# Side-chain swaps in a minibinder for molybdopterin synthase

The target is the molybdopterin synthase catalytic subunit from Alphaproteobacteria.

Target sequence: MSQNFFVNISEDFLSVQKAIDFVDAKENGAADIFVGKVRNHNLGKEVTAVTYDAFTPLACNVMKKLCEEVIEKFGSQLRCYIEHYKGRLEIGGISVIIAVGSPHRDVSFKACRYLIEELKVRVPVWKQEHYVDGDANWLNGQALVEEK

Starting binder sequence: DEPTREWTKTVDGRDFEVYVAKVKGRWYAAAYRNGKPIAVFRKGDLDAVARRAAKVDPDLAEFVREVAREVRQ

Modelled complex:
């Protein structure tokens, strides 16, 4: 049986093209791609870089479960891709890619949104922002959650 | 790296999971309740996990302390 999803925590830079290629299929007419990037500011401070850490075995298991949930909710024809970076990224670096391929665009939007929102609250990834004044703190507690 | 060790327990209809793993020389610990993270710290300190869990669910905190005692053996 071919697997309808790919999940990974990567120490190599992420590739949008790899995600697009994975979710592609002859029967899919739509793909939705979320690309998370390092911004140059947070909390009014200038950010110079971000370091990501992950509880890799648990993170991969949770991401797998998320993909299984969307495939059950939205149809077995979905192809899903989640990859999160682990390591240091400069401004503009890609921290996470989520992709969903489906026959029709409405389903891909819904599934991609589900994956983004659940990843933020369930997957054990942390980030440490590096500021121009030298301060840096790991975000603790629950899985990292970005402000909307 | 050692395999992830998992402990589970059900208390009054709540499913607890505690995970401990050593990945590339770094310890990680996590506590979940009903599939949702309650305490997940990058440094794997089970005492910190227990303290966080105590603020949310004292039964989970006690389970984390049981796991911590077993791991220290």
């Amino acid at each position: 049986m071919s697997q309808n999803f790919f999940v990974n925590i990567s120490e190599d830079f992420l590739s949008v093209q790899k995600a697009i290629d994975f979710v592609d299929a002859k029967e899919n007419g739509a793909a939705d791609i979320f690309v998370g990037k390092v911004r140059n500011h947070n909390l009014g401070k200038e950010v110079t870089a971000v370091t990501y850490d992950a509880f890799t075995p648990l993170a991969c298991n949770v991401m797998k479960k998320l993909c299984e949930e969307v495939i059950e909710k939205f149809g077995s024809q979905l192809r899903c891709y989640i990859e999160h970076y682990k390591g240091r990224l400069e401004i503009g670096g890609i921290s996470v890619i989520i992709a969903v391929g489906s026959p029709h665009r409405d389903v891909s939007f819904k599934a991609c949104r589900y994956l983004i929102e659940e990843l933020k609250v369930r997957v054990p990834v942390w980030k440490q922002e590096h500021y121009v004044d030298g301060d840096a703190n790991w975000l603790n507690g629950q899985a990292l959650v970005e402000e909307k | 790296d050692e395999p992830t060790r998992e402990w589970t327990k059900t208390v009054d209809g709540r499913d607890f999971e505690v995970y401990v793993a050593k990945v590339k020389g770094r310890w990680y610990a996590a506590a979940y309740r009903n599939g949702k993270p309650i305490a997940v710290f990058r440094k794997g300190d089970l005492d910190a996990v227990a303290r966080r869990a105590a603020k949310v669910d004292p039964d989970l905190a006690e389970f984390v302390r049981e796991v911590a005692r077993e791991v220290r053996q």

Nothing here is measured in a lab: the structures are computed, and each effect is judged by how a prediction model rates the interface.

## Candidate 1: alanine 29 to methionine

What does swapping alanine 29 to methionine, in the binder's third strand, do?

Result: Predicted binding is about the same, so the starting binder remains the parent sequence. Both side chains only graze target Phe55, which suggests that the extra length finds little to hold. Elsewhere, binder Phe41 loses contact with target Gly141.

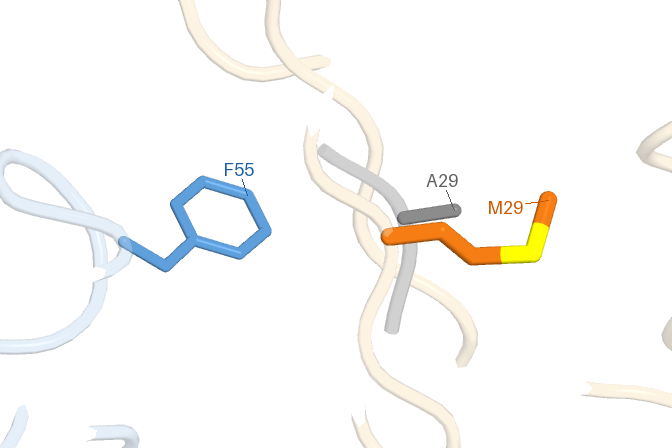
Alanine 29 (gray) to methionine (orange), with target Phe55 in blue. Dashes in these pictures mark polar contacts in a single prediction; the text counts only contacts that most of the models share.

## Candidate 2: tyrosine 28 to asparagine

How does the binder respond to changing tyrosine 28 to asparagine, also in the third strand?

Result: The swap is predicted to diminish binding and is dropped. Tyr28 lies against target Asp53, Ala54, Phe55 and Trp126, and hydrogen bonds to Asp53 and the Ala54 backbone. Asparagine cannot be placed reliably, but its short amide is probably unable to cover the same surface.

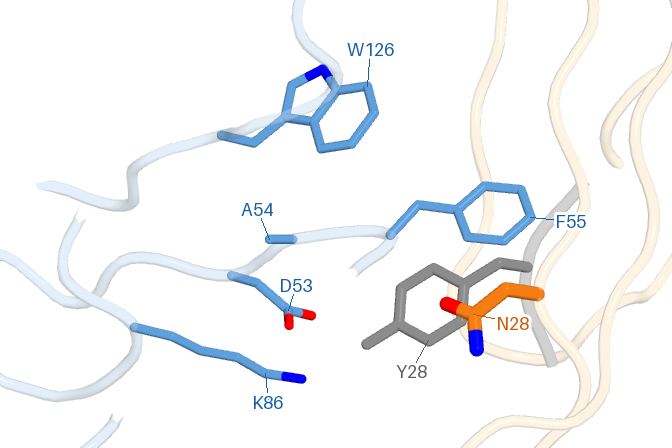
Tyrosine 28 to asparagine, with target Asp53, Ala54, Phe55 and Trp126.

## Candidate 3: tyrosine 19 to isoleucine

In the binder's second strand, what follows from swapping tyrosine 19 to isoleucine?

Result: Diminished binding is predicted, so Tyr19 stays. Its ring rests on the hydrophobic side chains of target Phe55 and Leu58. Where isoleucine would sit is uncertain, though a shorter, branched side chain may reach this patch less well.

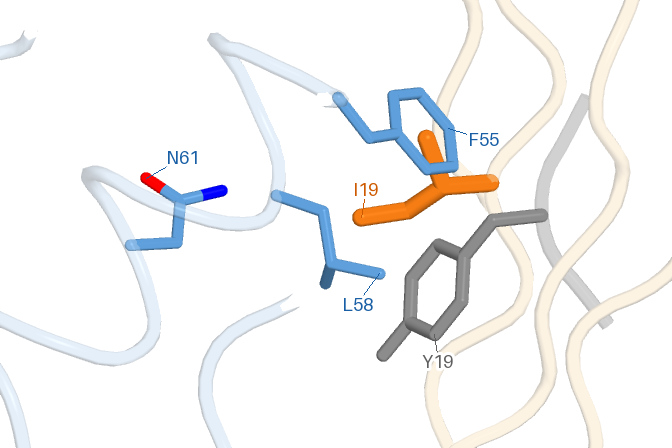
Tyrosine 19 to isoleucine, with target Phe55, Leu58 and Asn61.

## Candidate 4: arginine 42 to tyrosine

What is the effect of changing arginine 42 to tyrosine in a binder loop?

Result: This is predicted to leave binding essentially unchanged, and the parent sequence stands. Arg42 forms a salt bridge with target Asp53 and leans on Trp126 and Trp138, whereas tyrosine merely brushes Asp53. Binder Phe41 also parts from target Gly141. These contacts appear dispensable here.

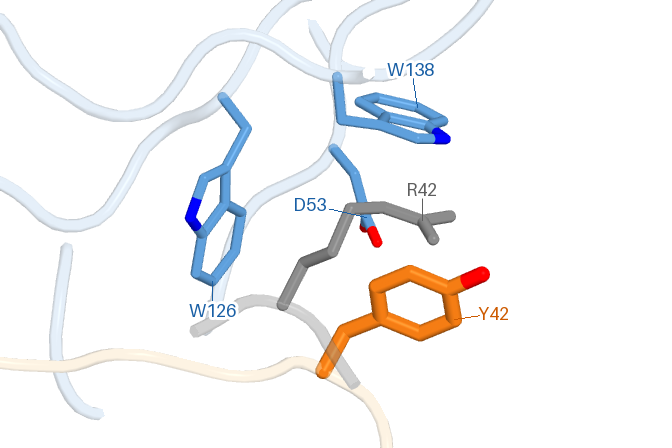
Arginine 42 to tyrosine, with target Asp53, Trp126 and Trp138.

## Candidate 5: phenylalanine 41 to aspartate

How does a swap of phenylalanine 41 to aspartate fare in the binder's fourth strand?

Result: It is predicted to boost binding, and Asp41 joins the parent sequence. The ring's contact with target Gly141 gives way to a faint touch on Trp126, while binder Thr4 now meets target Phe55. Aspartate's own contact does not explain the gain, which may be indirect.

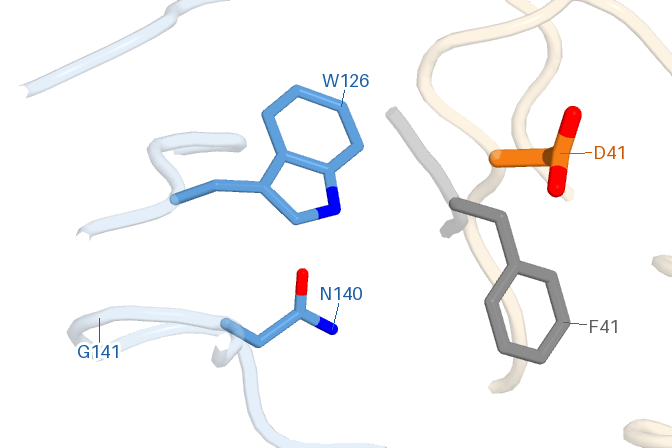
Phenylalanine 41 to aspartate, with target Trp126, Asn140 and Gly141.

## Candidate 6: valine 40 to alanine

One position earlier in that strand, what comes of changing valine 40 to alanine?

Result: A boost in binding is predicted, and Ala40 is carried forward. Both residues sit against target Trp126, so the contacts offer no clear cause. Possibly a lone methyl group accommodates the bulky indole ring more easily than branched valine does.

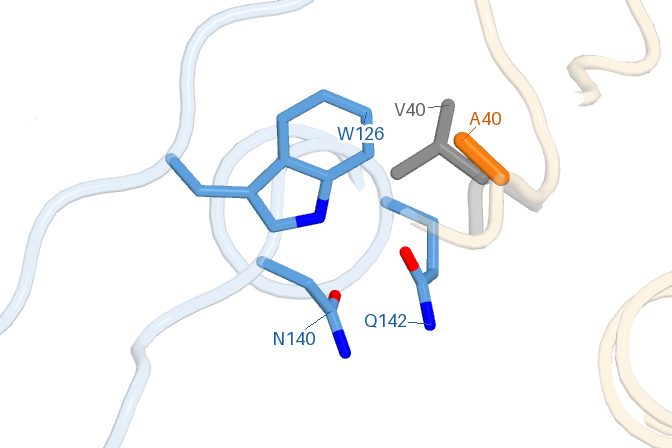
Valine 40 to alanine, with target Trp126, Asn140 and Gln142.

## Candidate 7: alanine 40 to tyrosine

What happens when the same binder position goes from alanine 40 to tyrosine?

Result: Tyrosine is predicted to diminish binding, so Ala40 remains. The ring keeps the contact with target Trp126 and adds Ala143, and binder Arg42 gains packing against target Asp53. Since alanine outranks both valine and tyrosine, a small side chain seems to matter more here than added contacts.

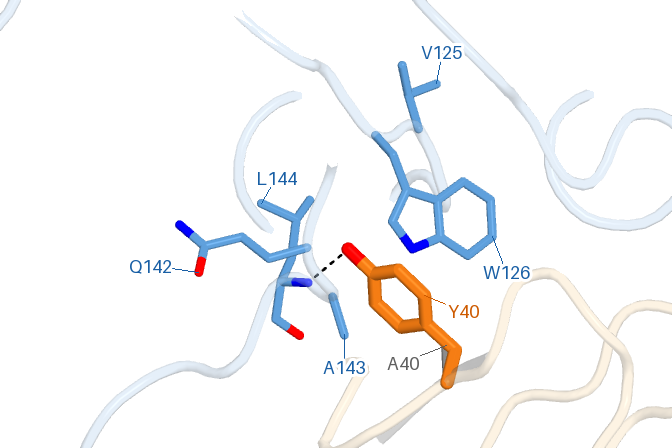
Alanine 40 to tyrosine, with target Trp126, Gln142 and Ala143.

## Candidate 8: arginine 26 to tyrosine

How does swapping arginine 26 to tyrosine, in the binder's third strand, play out?

Result: The change is predicted to diminish binding and is set aside. In the parent sequence, Arg26 forms a salt bridge with target Asp53, while tyrosine makes no lasting contact with the target. Losing that charge pair is the likely cause, although Arg42's bridge to the same aspartate seems expendable in candidate 4.

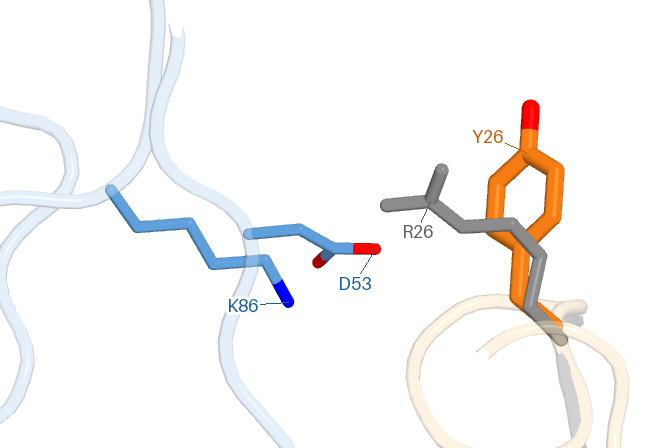
Arginine 26 to tyrosine, with target Asp53 and Lys86.

## Candidate 9: tyrosine 32 to phenylalanine

Farther along the binder's third strand, what does changing tyrosine 32 to phenylalanine do?

Result: It is predicted to diminish binding sharply, and Tyr32 is retained. Tyrosine touches target Leu58 and hydrogen bonds to the backbone of Arg122. Phenylalanine keeps Leu58 and adds Val62, and binder Pro37 picks up target Leu144, but the hydrogen bond is gone. The hydroxyl therefore looks like an important anchor.

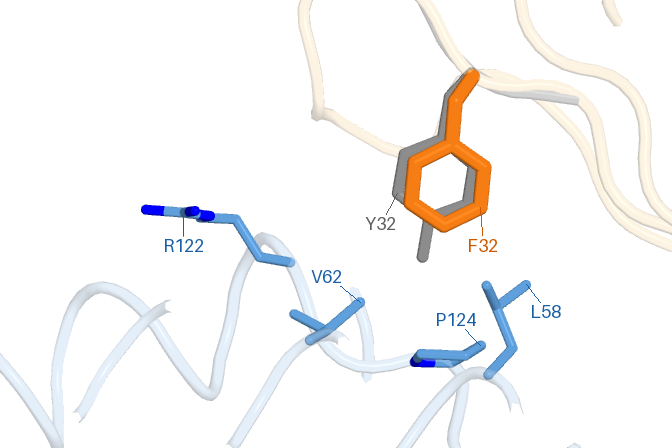
Tyrosine 32 to phenylalanine, with target Leu58, Val62 and Arg122.

## Candidate 10: tyrosine 28 to alanine

What should be expected from swapping the binder's tyrosine 28 to alanine?

Result: Greatly diminished binding is predicted, and the parent sequence is kept. Here Tyr28 hydrogen bonds to target Asp53 and Lys86 while nestling among Asp53, Ala54, Phe55 and Trp126. The alanine variant has no dependable modelled position, but a methyl group presumably replaces little of this network.

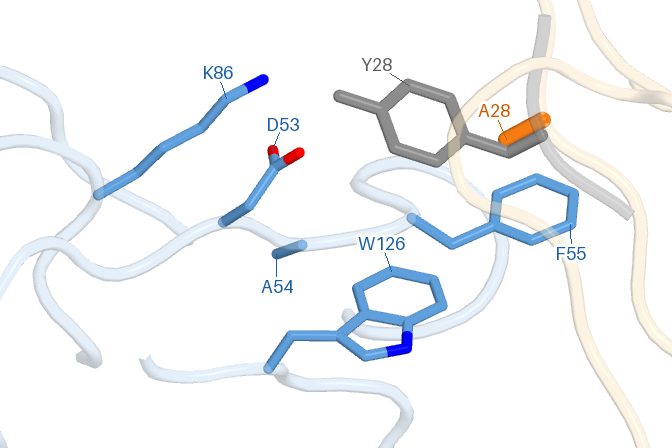
Tyrosine 28 to alanine, with target Asp53, Ala54, Phe55, Lys86 and Trp126.

## Candidate 11: tyrosine 28 to phenylalanine

How does a change of tyrosine 28 to phenylalanine compare with the parent sequence?

Result: This swap is predicted to diminish binding, so Tyr28 stays. The ring preserves the packing on target Asp53, Ala54, Phe55 and Trp126, but the hydrogen bonds to Asp53 and Lys86 disappear. Binder Pro37 gains contact with target Ala143 and Leu144, and binder Arg51 forms a salt bridge with target Glu147. The loss is milder than with alanine, suggesting that ring and hydroxyl both contribute.

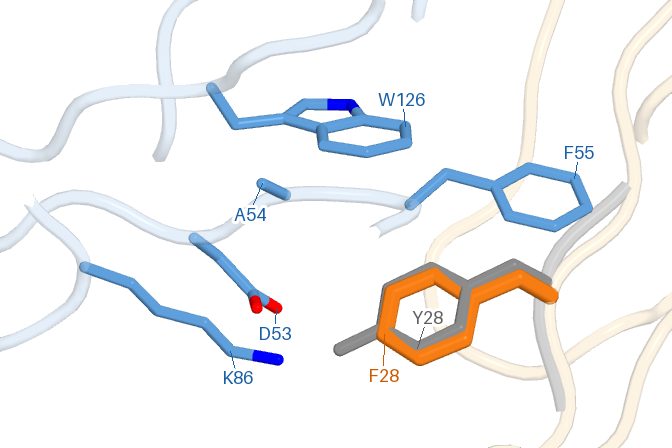
Tyrosine 28 to phenylalanine, with target Asp53, Phe55, Lys86 and Trp126.

## Candidate 12: proline 37 to leucine

In the binder's fourth strand, what is the effect of swapping proline 37 to leucine?

Result: Leucine is predicted to boost binding greatly and enters the parent sequence. Pro37 rests on target Val121, Arg122 and Val145. Leu37 lies against Arg122 and Pro124 and forms a backbone-to-backbone hydrogen bond with Val121, while binder Tyr32 gains packing on target Arg122. Proline lacks an amide hydrogen and constrains the chain, so replacing it plausibly lets the two backbones pair.

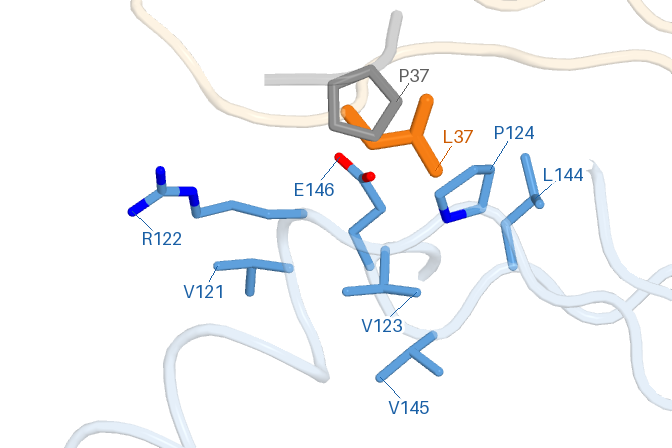
Proline 37 to leucine, with target Val121, Arg122, Pro124 and Val145.

## Candidate 13: tyrosine 32 to aspartate

What follows from changing the binder's tyrosine 32 to aspartate?

Result: The swap is predicted to diminish binding severely and is not kept. Tyr32 contacts target Leu58 and Arg122 and hydrogen bonds to the latter's backbone, whereas aspartate finds no stable partner. Binder Leu37 also loses its bond to target Val121, although binder Tyr28 gains one to target Lys86. A short, charged side chain probably suits this partly hydrophobic site poorly.

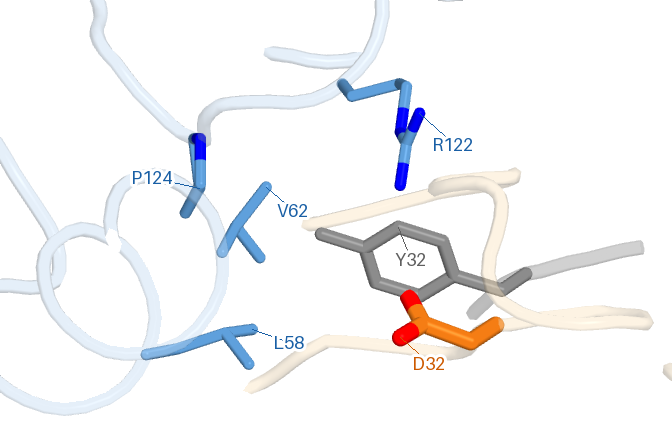
Tyrosine 32 to aspartate, with target Leu58, Val62 and Arg122.

## Candidate 14: leucine 37 to phenylalanine

How does the binder fare after a swap of leucine 37 to phenylalanine?

Result: Predicted binding is strongly diminished, so Leu37 remains. Phenylalanine retains the backbone bond to target Val121 and the contacts with Arg122 and Pro124, and it also reaches Ala143. These contacts do not account for the drop, though the larger, rigid ring may fit less comfortably.

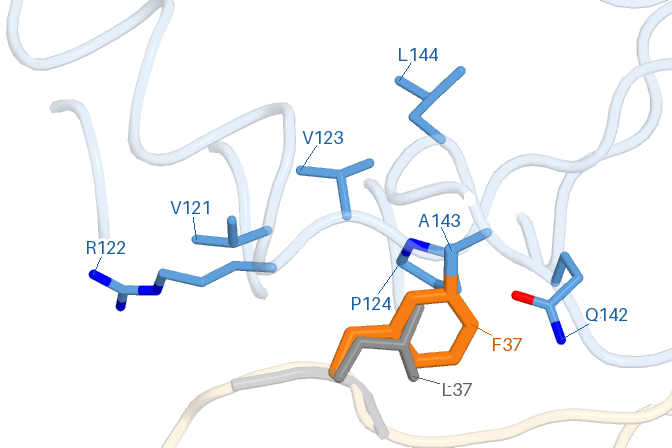
Leucine 37 to phenylalanine, with target Val121, Arg122, Pro124 and Ala143.

## Candidate 15: tyrosine 28 to alanine

With Leu37 now in the parent sequence, what does changing tyrosine 28 to alanine do?

Result: It is predicted to diminish binding, and Tyr28 is retained. Alanine holds on to target Phe55 but gives up the hydrogen bond to Asp53 and the packing on Asp53, Ala54 and Trp126. The penalty is smaller than in candidate 10, perhaps because Leu37 helps keep the binder in place.

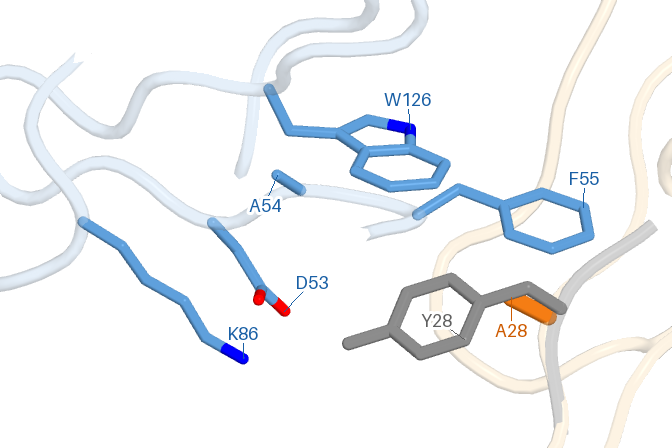
Tyrosine 28 to alanine, with target Asp53, Ala54, Phe55 and Trp126.

## Candidate 16: tyrosine 32 to arginine

What comes of swapping the binder's tyrosine 32 to arginine?

Result: Arginine is predicted to diminish binding steeply, and the parent sequence stands. It only skims target Leu58 and Val62, losing tyrosine's packing and hydrogen bond with Arg122, though binder Tyr28 gains a bond to target Lys86. Taken with phenylalanine and aspartate, this suggests that the site needs ring and hydroxyl together.

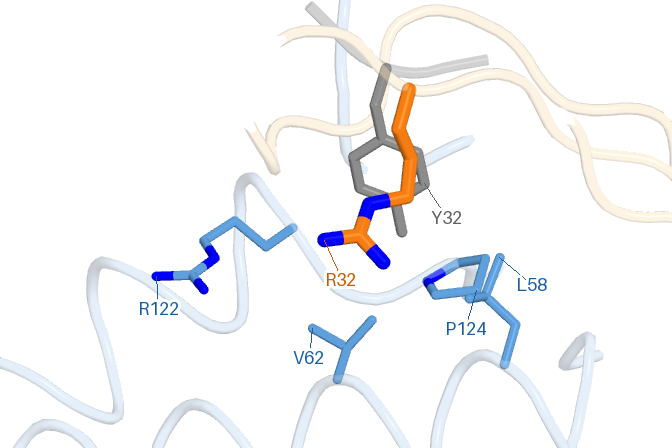
Tyrosine 32 to arginine, with target Leu58, Val62 and Arg122.

## The best-ranked binder

Candidate 12 ranks highest. It combines phenylalanine 41 to aspartate, valine 40 to alanine and proline 37 to leucine, which together are predicted to boost binding far above that of the starting binder.

Final binder sequence: DEPTREWTKTVDGRDFEVYVAKVKGRWYAAAYRNGKLIAADRKGDLDAVARRAAKVDPDLAEFVREVAREVRQ

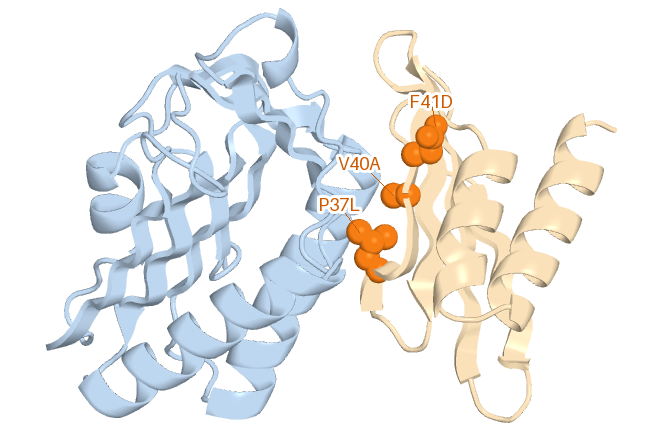
The whole final complex, with the target in pale blue, the binder in pale orange and the side chains that differ from the start as orange spheres.

## What this target wants from a binder

The predictions favor an interface built on tyrosines. Binder Tyr28 covers target Asp53, Ala54, Phe55 and Trp126 and hydrogen bonds to Asp53, while binder Tyr32 spans target Leu58 and the Arg122 backbone. Both positions appear to need the hydroxyl as well as the ring. Binder Tyr19, on target Phe55 and Leu58, is preferred over isoleucine.

In the binder's fourth strand, the predictions favor leucine at 37, which pairs with the backbone of target Val121, a small alanine at 40 against target Trp126, and aspartate over phenylalanine at 41. Arginine is preferred over tyrosine at binder position 26, although its salt bridge is not among the final modelled contacts. Positions 29 and 42 tolerate the swaps tried.

The predictions argue against replacing these tyrosines, against proline or phenylalanine at 37, and against bulk at 40, even where a larger side chain touches more of the target.